# Side-chain swaps in an antibody Fv modelled against small nuclear ribonucleoprotein E

The starting design was an antibody Fv seated across a helix and the neighbouring strands of small nuclear ribonucleoprotein E from Eumalacostraca. Every structure and binding outcome here was computed, and nothing was measured.

Target sequence: MSYAGKPKVQKVMVQPINLIFRYLQSRARVQVWLYENQNLRIEGHIIGFDEYMNVMLDQAEEVHMKKGTRKTVGRILLKGDNITLIQNSNPEIDVSGGL

Starting Fv: VH: DVQLQESGPSLVKPSQTLSLTCSVTGDSLFLNFVSWIRKFPGNRLEYMGYVFLFGETNYNPSLKSRISITRDTSKNQYYLDLNSVTTEDTATYYCANYLFEYWGQGTLVTVSA VL: DIVLTQSPATLSVTPGNSVSLSCRASQSVSSFLHWYQQKSHESPRLLIKYASESVSGIPSRFSGSGSGTDFTLSINSVETEDFGMYFCQQDRSDLHTFGGGTKLEIK

Predicted starting complex, target first:
């Protein structure tokens, strides 16, 4: 009995940078969780990023979780070392082109 | 501030490779993507493709067999190569950031025998 | 491919009057539709982003509206420096496309 081997490369190919790139390409609105502040999240769509996971968002909002309020902040740069998690905040947004 | 500037030959013979350079100044995440766009005689604009800082590319399918977009991060330069050109490739060539918010001045390339 | 159809192809106007330029997409681009001006011998200049958002440094007489497939650029009280080409562009997909343009000319 043999498995077709699962190359380590295939499992390693799923990296955070590739996901961020797909969010940018799809114009997904993402929610960014901050490392030191569980009451504040940032939402927006990604318009740029680098190899250090610094991320630029446009049409961004502060989401104040305890108050349930939002504040428009426009274009913002988030430093990679402050980011805990990036997730699609509106999964119904079309990811066209077979992504 | 971000600035982009195209350079390269203004005349290329048919069947040759058109090679252009985009020189970029400024320190912005917008510079992690550089796009090439061309404007034909008659004012039609065509997106050609982009390259991202990790070397990933996205090409217009109509050009995919002939186009290569590359970068040299140590020089802040981005390159367009278009193989096997014809007179129909005569256009003004621009480089721009991903969102097309910053454009170079454009360089006219004529393909003629 | 998302095709953007601009109309009219040419629009003649007397300075001081207002005009509207149309851009129609072959499928929904949501609000990912942007407007550019290009004068002779110049690079395109972004006028309106995300269908209706103003751009810093652009005169307030320029405004945009629409979403989905039908978009309008409005120029209130056209000035002589406004004559030139106007393009819409979509980036809803990674195959970015431009409309064919509208030439705004005097008279």
């Amino acid at each position: 009995m043999s498995y077709a081997g699962k190359p380590k490369v295939q499992k390693v190919m799923v990296q955070p940078i590739n996901l961020i790139f797909r969010y940018l390409q799809s114009r997904a609105r993402v929610q960014v969780w901050l490392y030191e502040n569980q009451n504040l999240r940032i939402e927006g769509h990604i318009i740029g990023f680098d190899e250090y996971m610094n991320v630029m968002l446009d049409q961004a909002e502060e989401v104040h979780m305890k108050k349930g309020t939002r504040k428009t902040v426009g274009r913002i740069l988030l430093k990679g070392d402050n980011i805990t998690l990036i997730q699609n905040s509106n999964p119904e947004i079309d990811v066209s082109g077979g992504l | 501030d971000v600035q982009l500037q195209e350079s390269g030959p203004s005349l290329v013979k048919p069947s040759q490779t058109l090679s252009l350079t985009c020189s970029v100044t400024g320190d912005s995440l917008f510079l992690n993507f550089v796009s090439w766009i061309r404007k034909f005689p008659g004012n039609r604009l065509e997106y050609m493709g982009y390259v991202f800082l990790f070397g990933e590319t996205n090409y217009n399918p109509s050009l995919k067999s002939r186009i290569s977009i590359t970068r040299d991060t140590s020089k802040n330069q981005y390159y367009l190569d278009l193989n096997s050109v014809t007179t129909e490739d005569t256009a003004t060539y621009y480089c721009a950031n991903y969102l097309f918010e910053y454009w170079g001045q454009g360089t006219l390339v004529t393909v003629s025998a | 491919d998302i095709v953007l159809t601009q109309s009219p192809a040419t629009l003649s106007v007397t300075p001081g009057n207002s005009v509207s330029l149309s851009c129609r997409a072959s499928q929904s681009v949501s609000s990912f539709l942007h407007w550019y001006q290009q004068k002779s011998h110049e690079s395109p200049r972004l006028l309106i982003k995300y269908a209706s958002e103003s751009v810093s440094g652009i005169p307030s007489r320029f405004s945009g509206s629409g979403s989905g497939t039908d978009f309008t650029l409005s120029i209130n009280s056209v000035e002589t420096e406004d004559f030139g080409m106007y393009f819409c562009q979509q980036d809803r997909s990674d195959l970015h496309t431009f409309g064919g343009g509208t030439k705004l000319e005097i008279k």

Numbering runs sequentially along each chain; H: marks the heavy chain, L: the light chain, and target residues have no prefix. The heavy chain covered a largely nonpolar surface, comprising I17, F21 and L24 on the helix and I47, F49, M56 and L77 on the strands. The light chain met a more polar region around Q25, S26, R27, H45, D58 and Q59. Each mutant was built from, and compared with, the best design so far, called the incumbent.

(1) The swaps H:N32G, H:G55E, H:Y98L and L:S93D were predicted to be strongly unfavorable for binding. H:N32 had hydrogen-bonded to the backbone of F49 and H:Y98 had rested on L24, while the other positions had no stable contact. The mutant could not be placed reliably, so no single swap could be blamed.

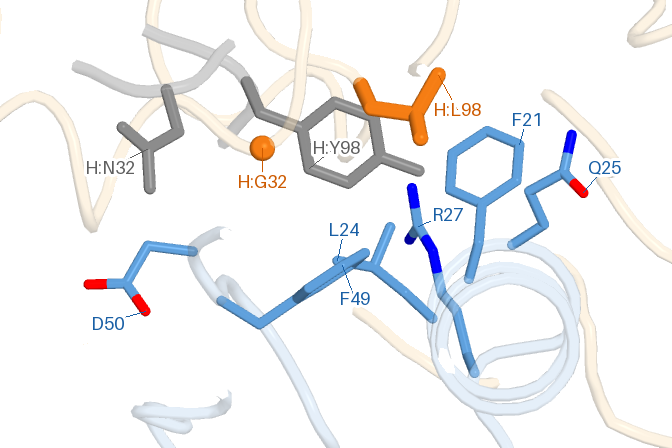
H:Y98L and H:N32G near F21, L24, R27 and F49, with old side chains in gray, new ones in orange and target residues in blue. In every panel, a dashed line is a polar contact in that particular model; the text follows the consensus of the predictions, so the two can differ.

(2) For L:R92Y, the computed outcome against the incumbent was a large loss. The arginine in CDR-L3 had hydrogen-bonded to the backbone of S26, at the end of the helix, and with tyrosine no dependable binding mode emerged. A stiff ring probably could not replace a long, flexible donor there.

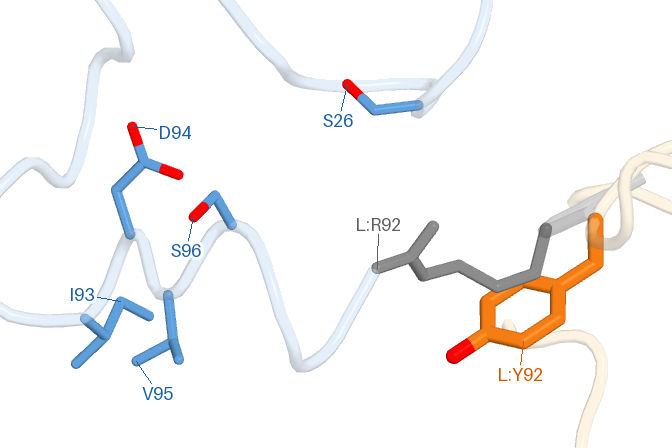
L:R92Y with target residues S26 and I93 to S96.

(3) The mutant carrying H:L29K, H:F54A, H:Y98L and L:F32G was predicted to bind far worse. H:L29 had nestled among G48, F49, D50, M56 and L77, H:F54 had met I17 and E51, H:Y98 had met L24, and L:F32 had lain against R27 and H45. Its placement was uncertain, plausibly because a charge entered a nonpolar site as several rings were removed.

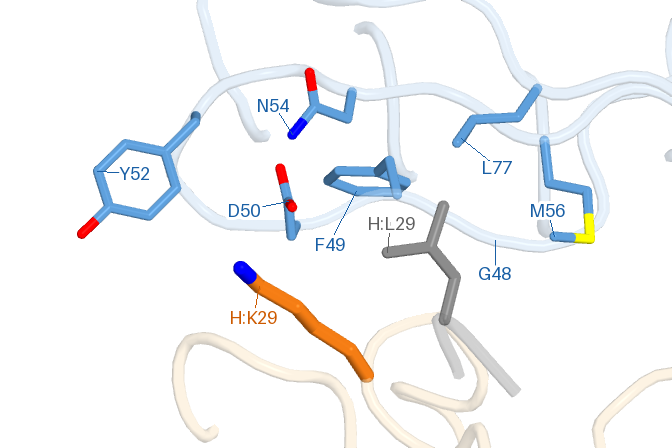
H:L29K among G48, F49, D50, M56 and L77.

(4) In the L:D91F mutant, modelled recognition of the target was poorer. The aspartate had made a backbone hydrogen bond with R27; the phenylalanine made one with R22 and leaned on Q25, in a different pose. A bulky ring may have been incompatible with the original seating of CDR-L3.

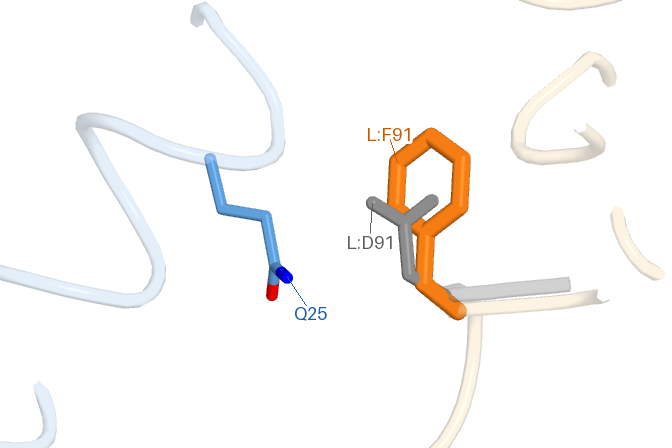
L:D91F beside Q25, with the old binder laid onto the new pose.

(5) With H:F33V, H:Y50T, H:F52N and L:F32R, recognition was expected to deteriorate. The smaller heavy-chain residues kept some contact with F21 but gave up L24, F49 and the hydrogen bond to Q25. L:R32 bonded to the Q25 backbone instead of covering R27 and H45, and the pose shifted. New contacts from H:L29 and H:L53 apparently did not repay the loss of aromatic surface.

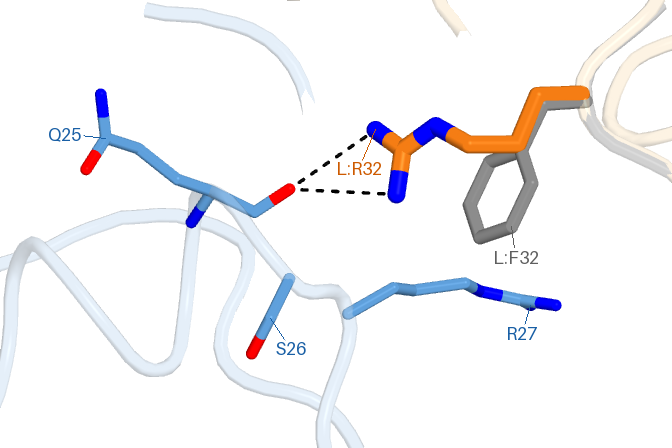
L:F32R near Q25, S26 and R27, with the old binder laid onto the new pose.

(6) Assessed against the target, H:E56Y gave a gain in predicted affinity. The glutamate in CDR-H2 had only lain against F21, whereas tyrosine also reached I17 and hydrogen-bonded to N18. A ring with a polar tip seemed well suited to this mixed face of the helix. The mutant became the incumbent.

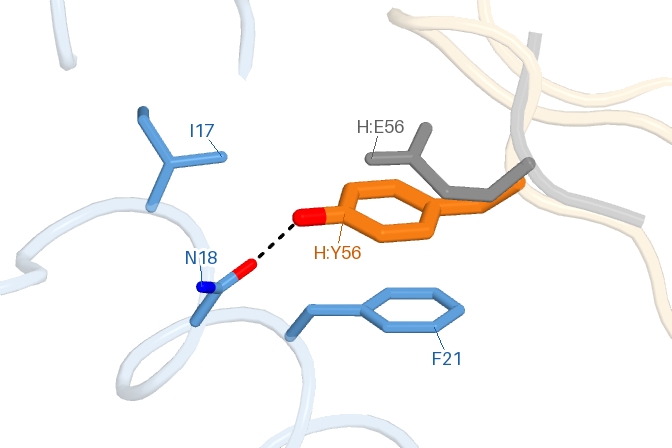
H:E56Y with I17, N18 and F21.

(7) The combination of H:F33L, H:Y50P, H:F54Y and L:Y50G had a strongly unfavorable computed effect. The original rings had engaged L24, F21 and Q25, I17 and E51, and D58 and Q59, respectively. No credible complex was obtained, perhaps because both chains lost a hydrogen-bonding tyrosine at once.

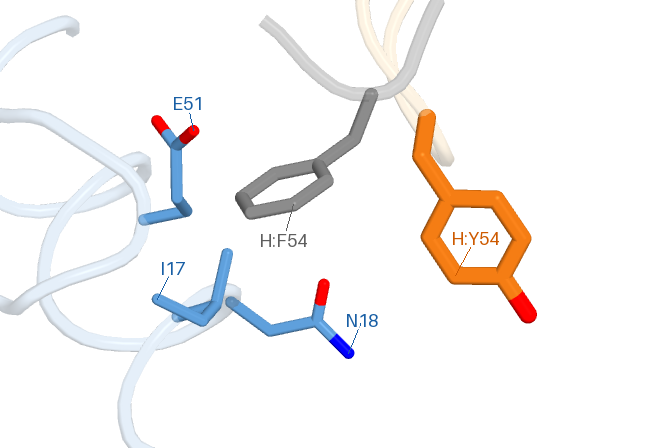
H:F54Y near I17, N18 and E51, with the mutant laid onto the earlier design's pose.

(8) For H:L53F, H:F54M, H:L99I and L:S31N together, the predicted outcome was a gain. H:F53 spread over F49, D50 and E51, where leucine had reached only D50. H:M54 kept I17 but not E51, H:I99 kept I47, and H:F33 added F49. L:N31 formed a hydrogen bond to Q59, while L:E53 lost its own. Fuller coverage of F49 may have helped, although no swap was isolated, and all four passed into the new incumbent.

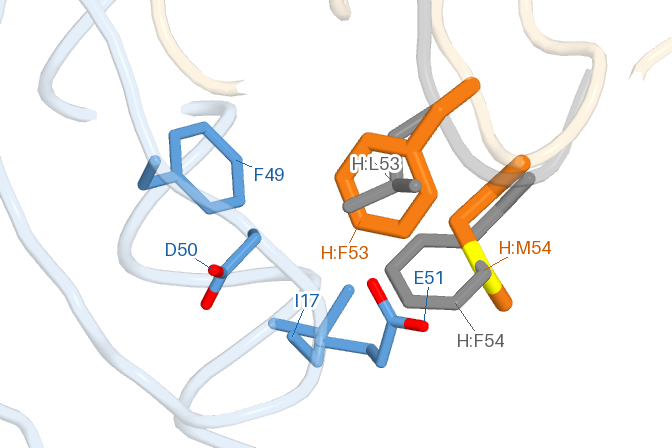
H:L53F and H:F54M with I17, F49, D50 and E51.

(9) The H:Y50F mutant was modelled as binding worse. The ring stayed on F21, but without its hydroxyl the hydrogen bond to Q25 disappeared. New contacts of H:F33 with G48 and H:Y56 with N18 did not compensate, suggesting that this bond was a real contributor in the model.

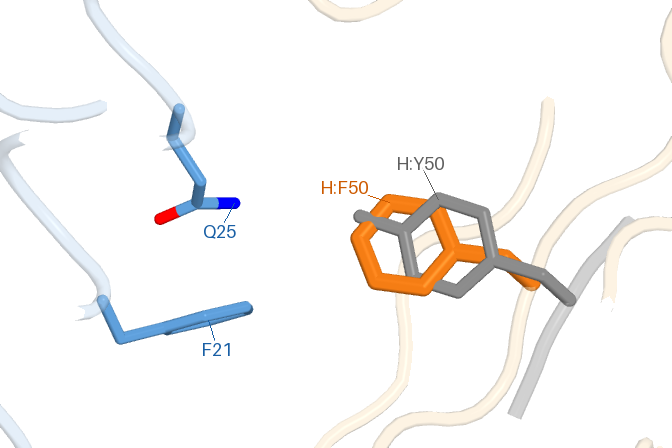
H:Y50F with F21 and Q25.

(10) In the H:L29M mutant, predicted recognition was essentially intact. Methionine retained F49, N54 and L77, and exchanged D50 and M56 for G48 and V55. The site appeared to accept either aliphatic shape, and the incumbent kept its leucine.

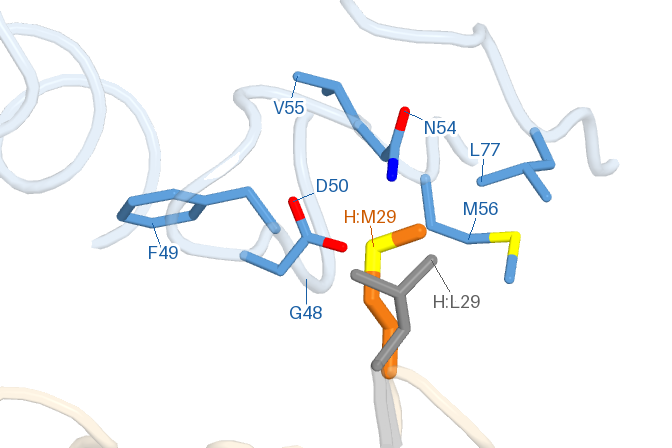
H:L29M among G48, F49, D50, N54, V55, M56 and L77.

(11) With H:F30W, H:Y98R, L:K49D and L:D91H, recognition was expected to deteriorate sharply. H:F30 had lain on M56, H:Y98 had covered L24 and bonded to R27, and L:D91 had made its backbone bond with R27. The mutant found no reliable seating. Any benefit of removing the positive charge of L:K49 near R75 may have been swamped by introducing an arginine beside R27.

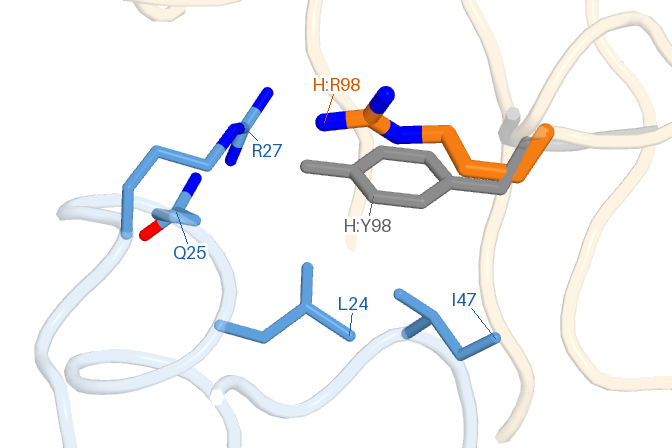
H:Y98R near L24, Q25, R27 and I47, with the mutant laid onto the earlier design's pose.

(12) The mutant with H:F33P, H:Y56R, L:F32Y and L:S93T showed a loss in computed affinity. H:R56 and L:Y32 preserved their predecessors' contacts, and L:T93 gained a backbone bond with R27. Proline, however, only grazed L24, where phenylalanine had bridged F21, L24 and F49, making it the likeliest cause. The bonds from H:N32 to F49 and L:N31 to Q59 also vanished.

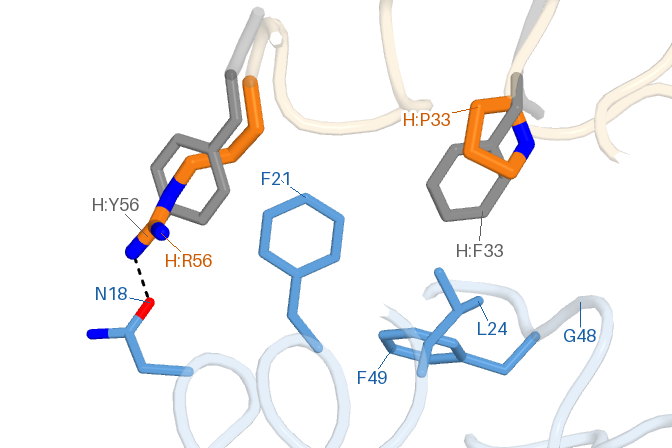
H:Y56R and H:F33P with N18, F21, L24, G48 and F49.

(13) The pair H:Y98F and L:Y50G was predicted to be highly unfavorable. H:F98 still covered L24 but could not hydrogen-bond to R27, and L:G50 scarcely reached Q59, where tyrosine had lain over D58 and Q59 and bonded to D58. At R27, L:D91 traded its backbone bond for a salt bridge, while L:D94 lost its bridge. Either missing tyrosine could have been responsible.

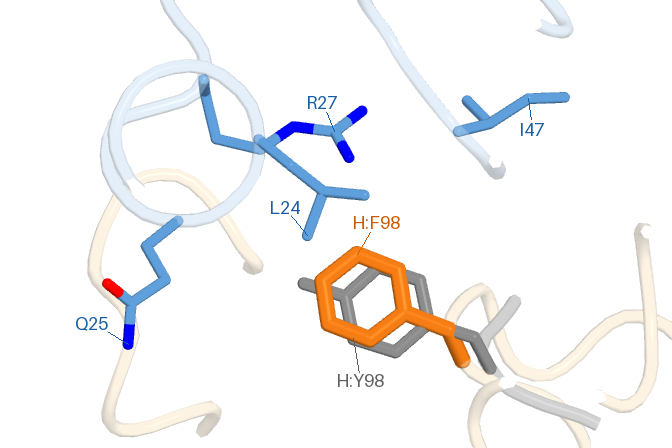
H:Y98F with L24, Q25, R27 and I47.

(14) For L:N31D, the modelled outcome was a large loss. Asparagine had hydrogen-bonded to Q59, but aspartate held no lasting contact. The pose shifted, bringing L:Y50 and L:E53 to R27 while parting H:Y98 from R27 and H:I99 from I47. Since serine had served here without a bond, the added negative charge, perhaps repelled by D58, was a likelier cause than the lost bond alone.

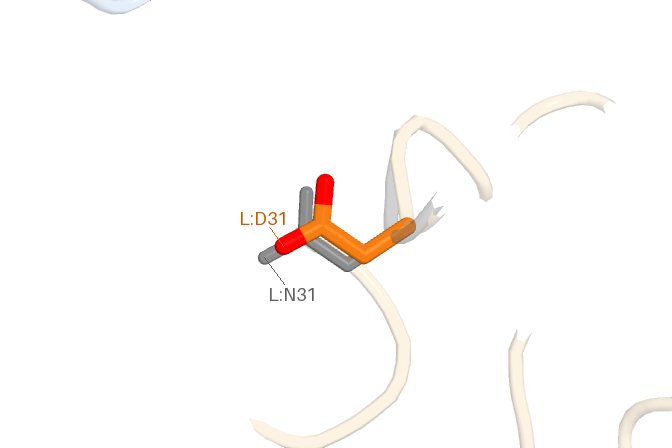
L:N31D, with the old binder laid onto the new pose and no target residue near enough to be drawn.

(15) The mutant with H:F33V and H:I99W was predicted to bind much worse. H:F33 had spanned F21, L24 and F49, and H:I99 had rested on I47. The resulting placement was unreliable; valine may have left a cavity, tryptophan may have crowded the strand, or both.

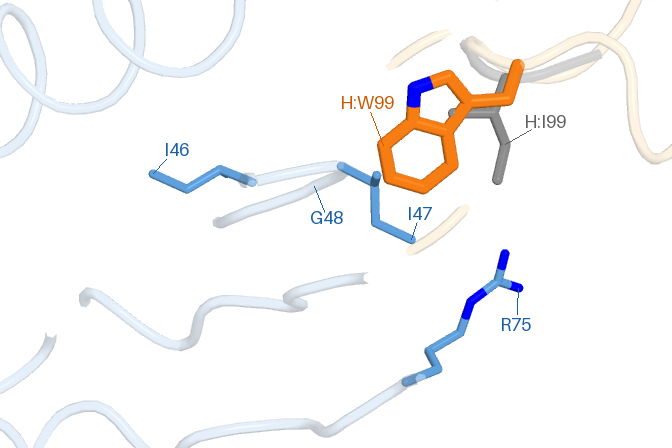
H:I99W near I46, I47, G48 and R75, with the mutant laid onto the earlier design's pose.

(16) In the mutant with H:N32R and H:F52M, computed recognition was better. Arginine gave up the bond to the F49 backbone, lay along D50 and formed a salt bridge with E51, while methionine kept both F21 and F49. H:F30 gained I47, H:L29 left D50, and H:E101 no longer sat close to the like-charged D58. Charge pairing at the acidic patch was a plausible but untested explanation, and both swaps entered the incumbent.

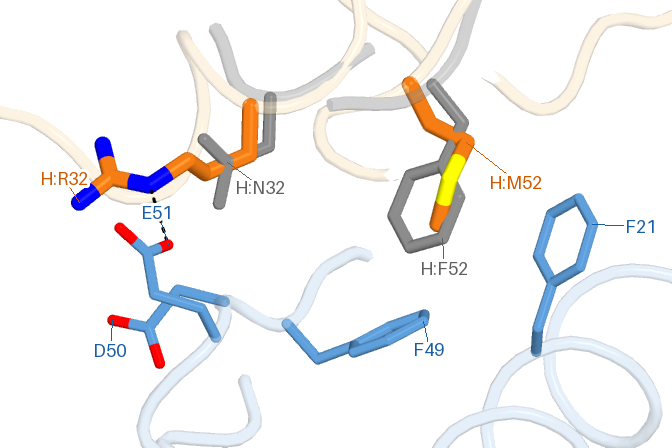
H:F52M and H:N32R with F21, F49, D50 and E51.

(17) With H:E101D, L:K49Y, L:S93Q and L:D94Y, recognition was expected to deteriorate greatly. H:D101 kept the salt bridge to R75, and L:Y49 removed a like charge near it. However, L:Q93 lost the backbone bond with R27, and L:Y94 merely rested on Q25, where aspartate had also bonded to it and paired with R27. H:Y98 lost its bond to R27 and L:Y50 left H45. A new bridge from L:D91 to R27 seemingly could not restore this polar network.

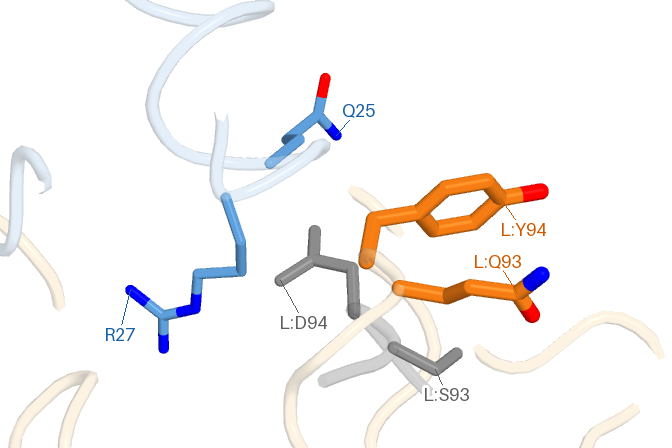
L:D94Y and L:S93Q with Q25 and R27.

The best design overall was mutant 16, which carried H:N32R, H:F52M, H:L53F, H:F54M, H:E56Y, H:L99I and L:S31N. It was predicted to bind far better than the starting Fv, with a confidently modelled interface, although L:N31 no longer showed its bond to Q59.

Final Fv: VH: DVQLQESGPSLVKPSQTLSLTCSVTGDSLFLRFVSWIRKFPGNRLEYMGYVMFMGYTNYNPSLKSRISITRDTSKNQYYLDLNSVTTEDTATYYCANYIFEYWGQGTLVTVSA VL: DIVLTQSPATLSVTPGNSVSLSCRASQSVSNFLHWYQQKSHESPRLLIKYASESVSGIPSRFSGSGSGTDFTLSINSVETEDFGMYFCQQDRSDLHTFGGGTKLEIK

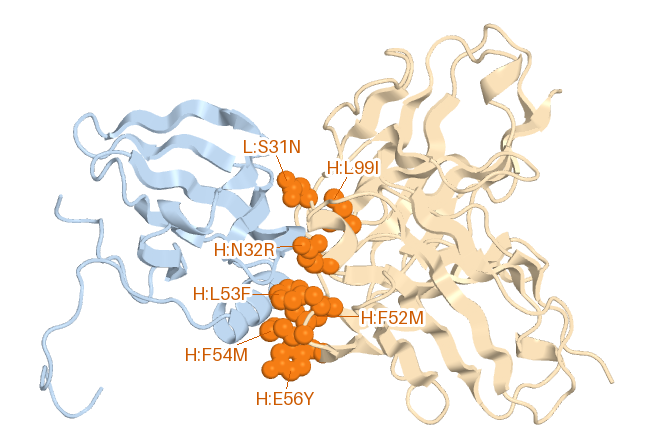
The whole final complex, with the target in pale blue, the binder in pale orange and side chains that differ from the start as orange spheres.

The predictions favored a nonpolar cover over I17, F21, L24, I47 and F49. This came from phenylalanine at H:33 and H:53, leucine or methionine at H:29, phenylalanine or methionine at H:52 and H:54, and leucine or isoleucine at H:99. Tyrosines suited places where that surface met polar groups: H:56 at N18 and H:50 at Q25, both supported by single swaps, and less certainly H:98 at R27 and L:50 at D58. Around the edge, the favored design placed H:R32 against E51, L:D94 against R27, an acid at H:101 against R75, and L:R92 at the S26 backbone. The models disfavored an acid at L:31, an aromatic ring at L:91 or L:92, and removal of the H:Y50 hydroxyl. They also disfavored every mutant that shrank H:F33 or replaced H:Y98, though those swaps were only ever made alongside others.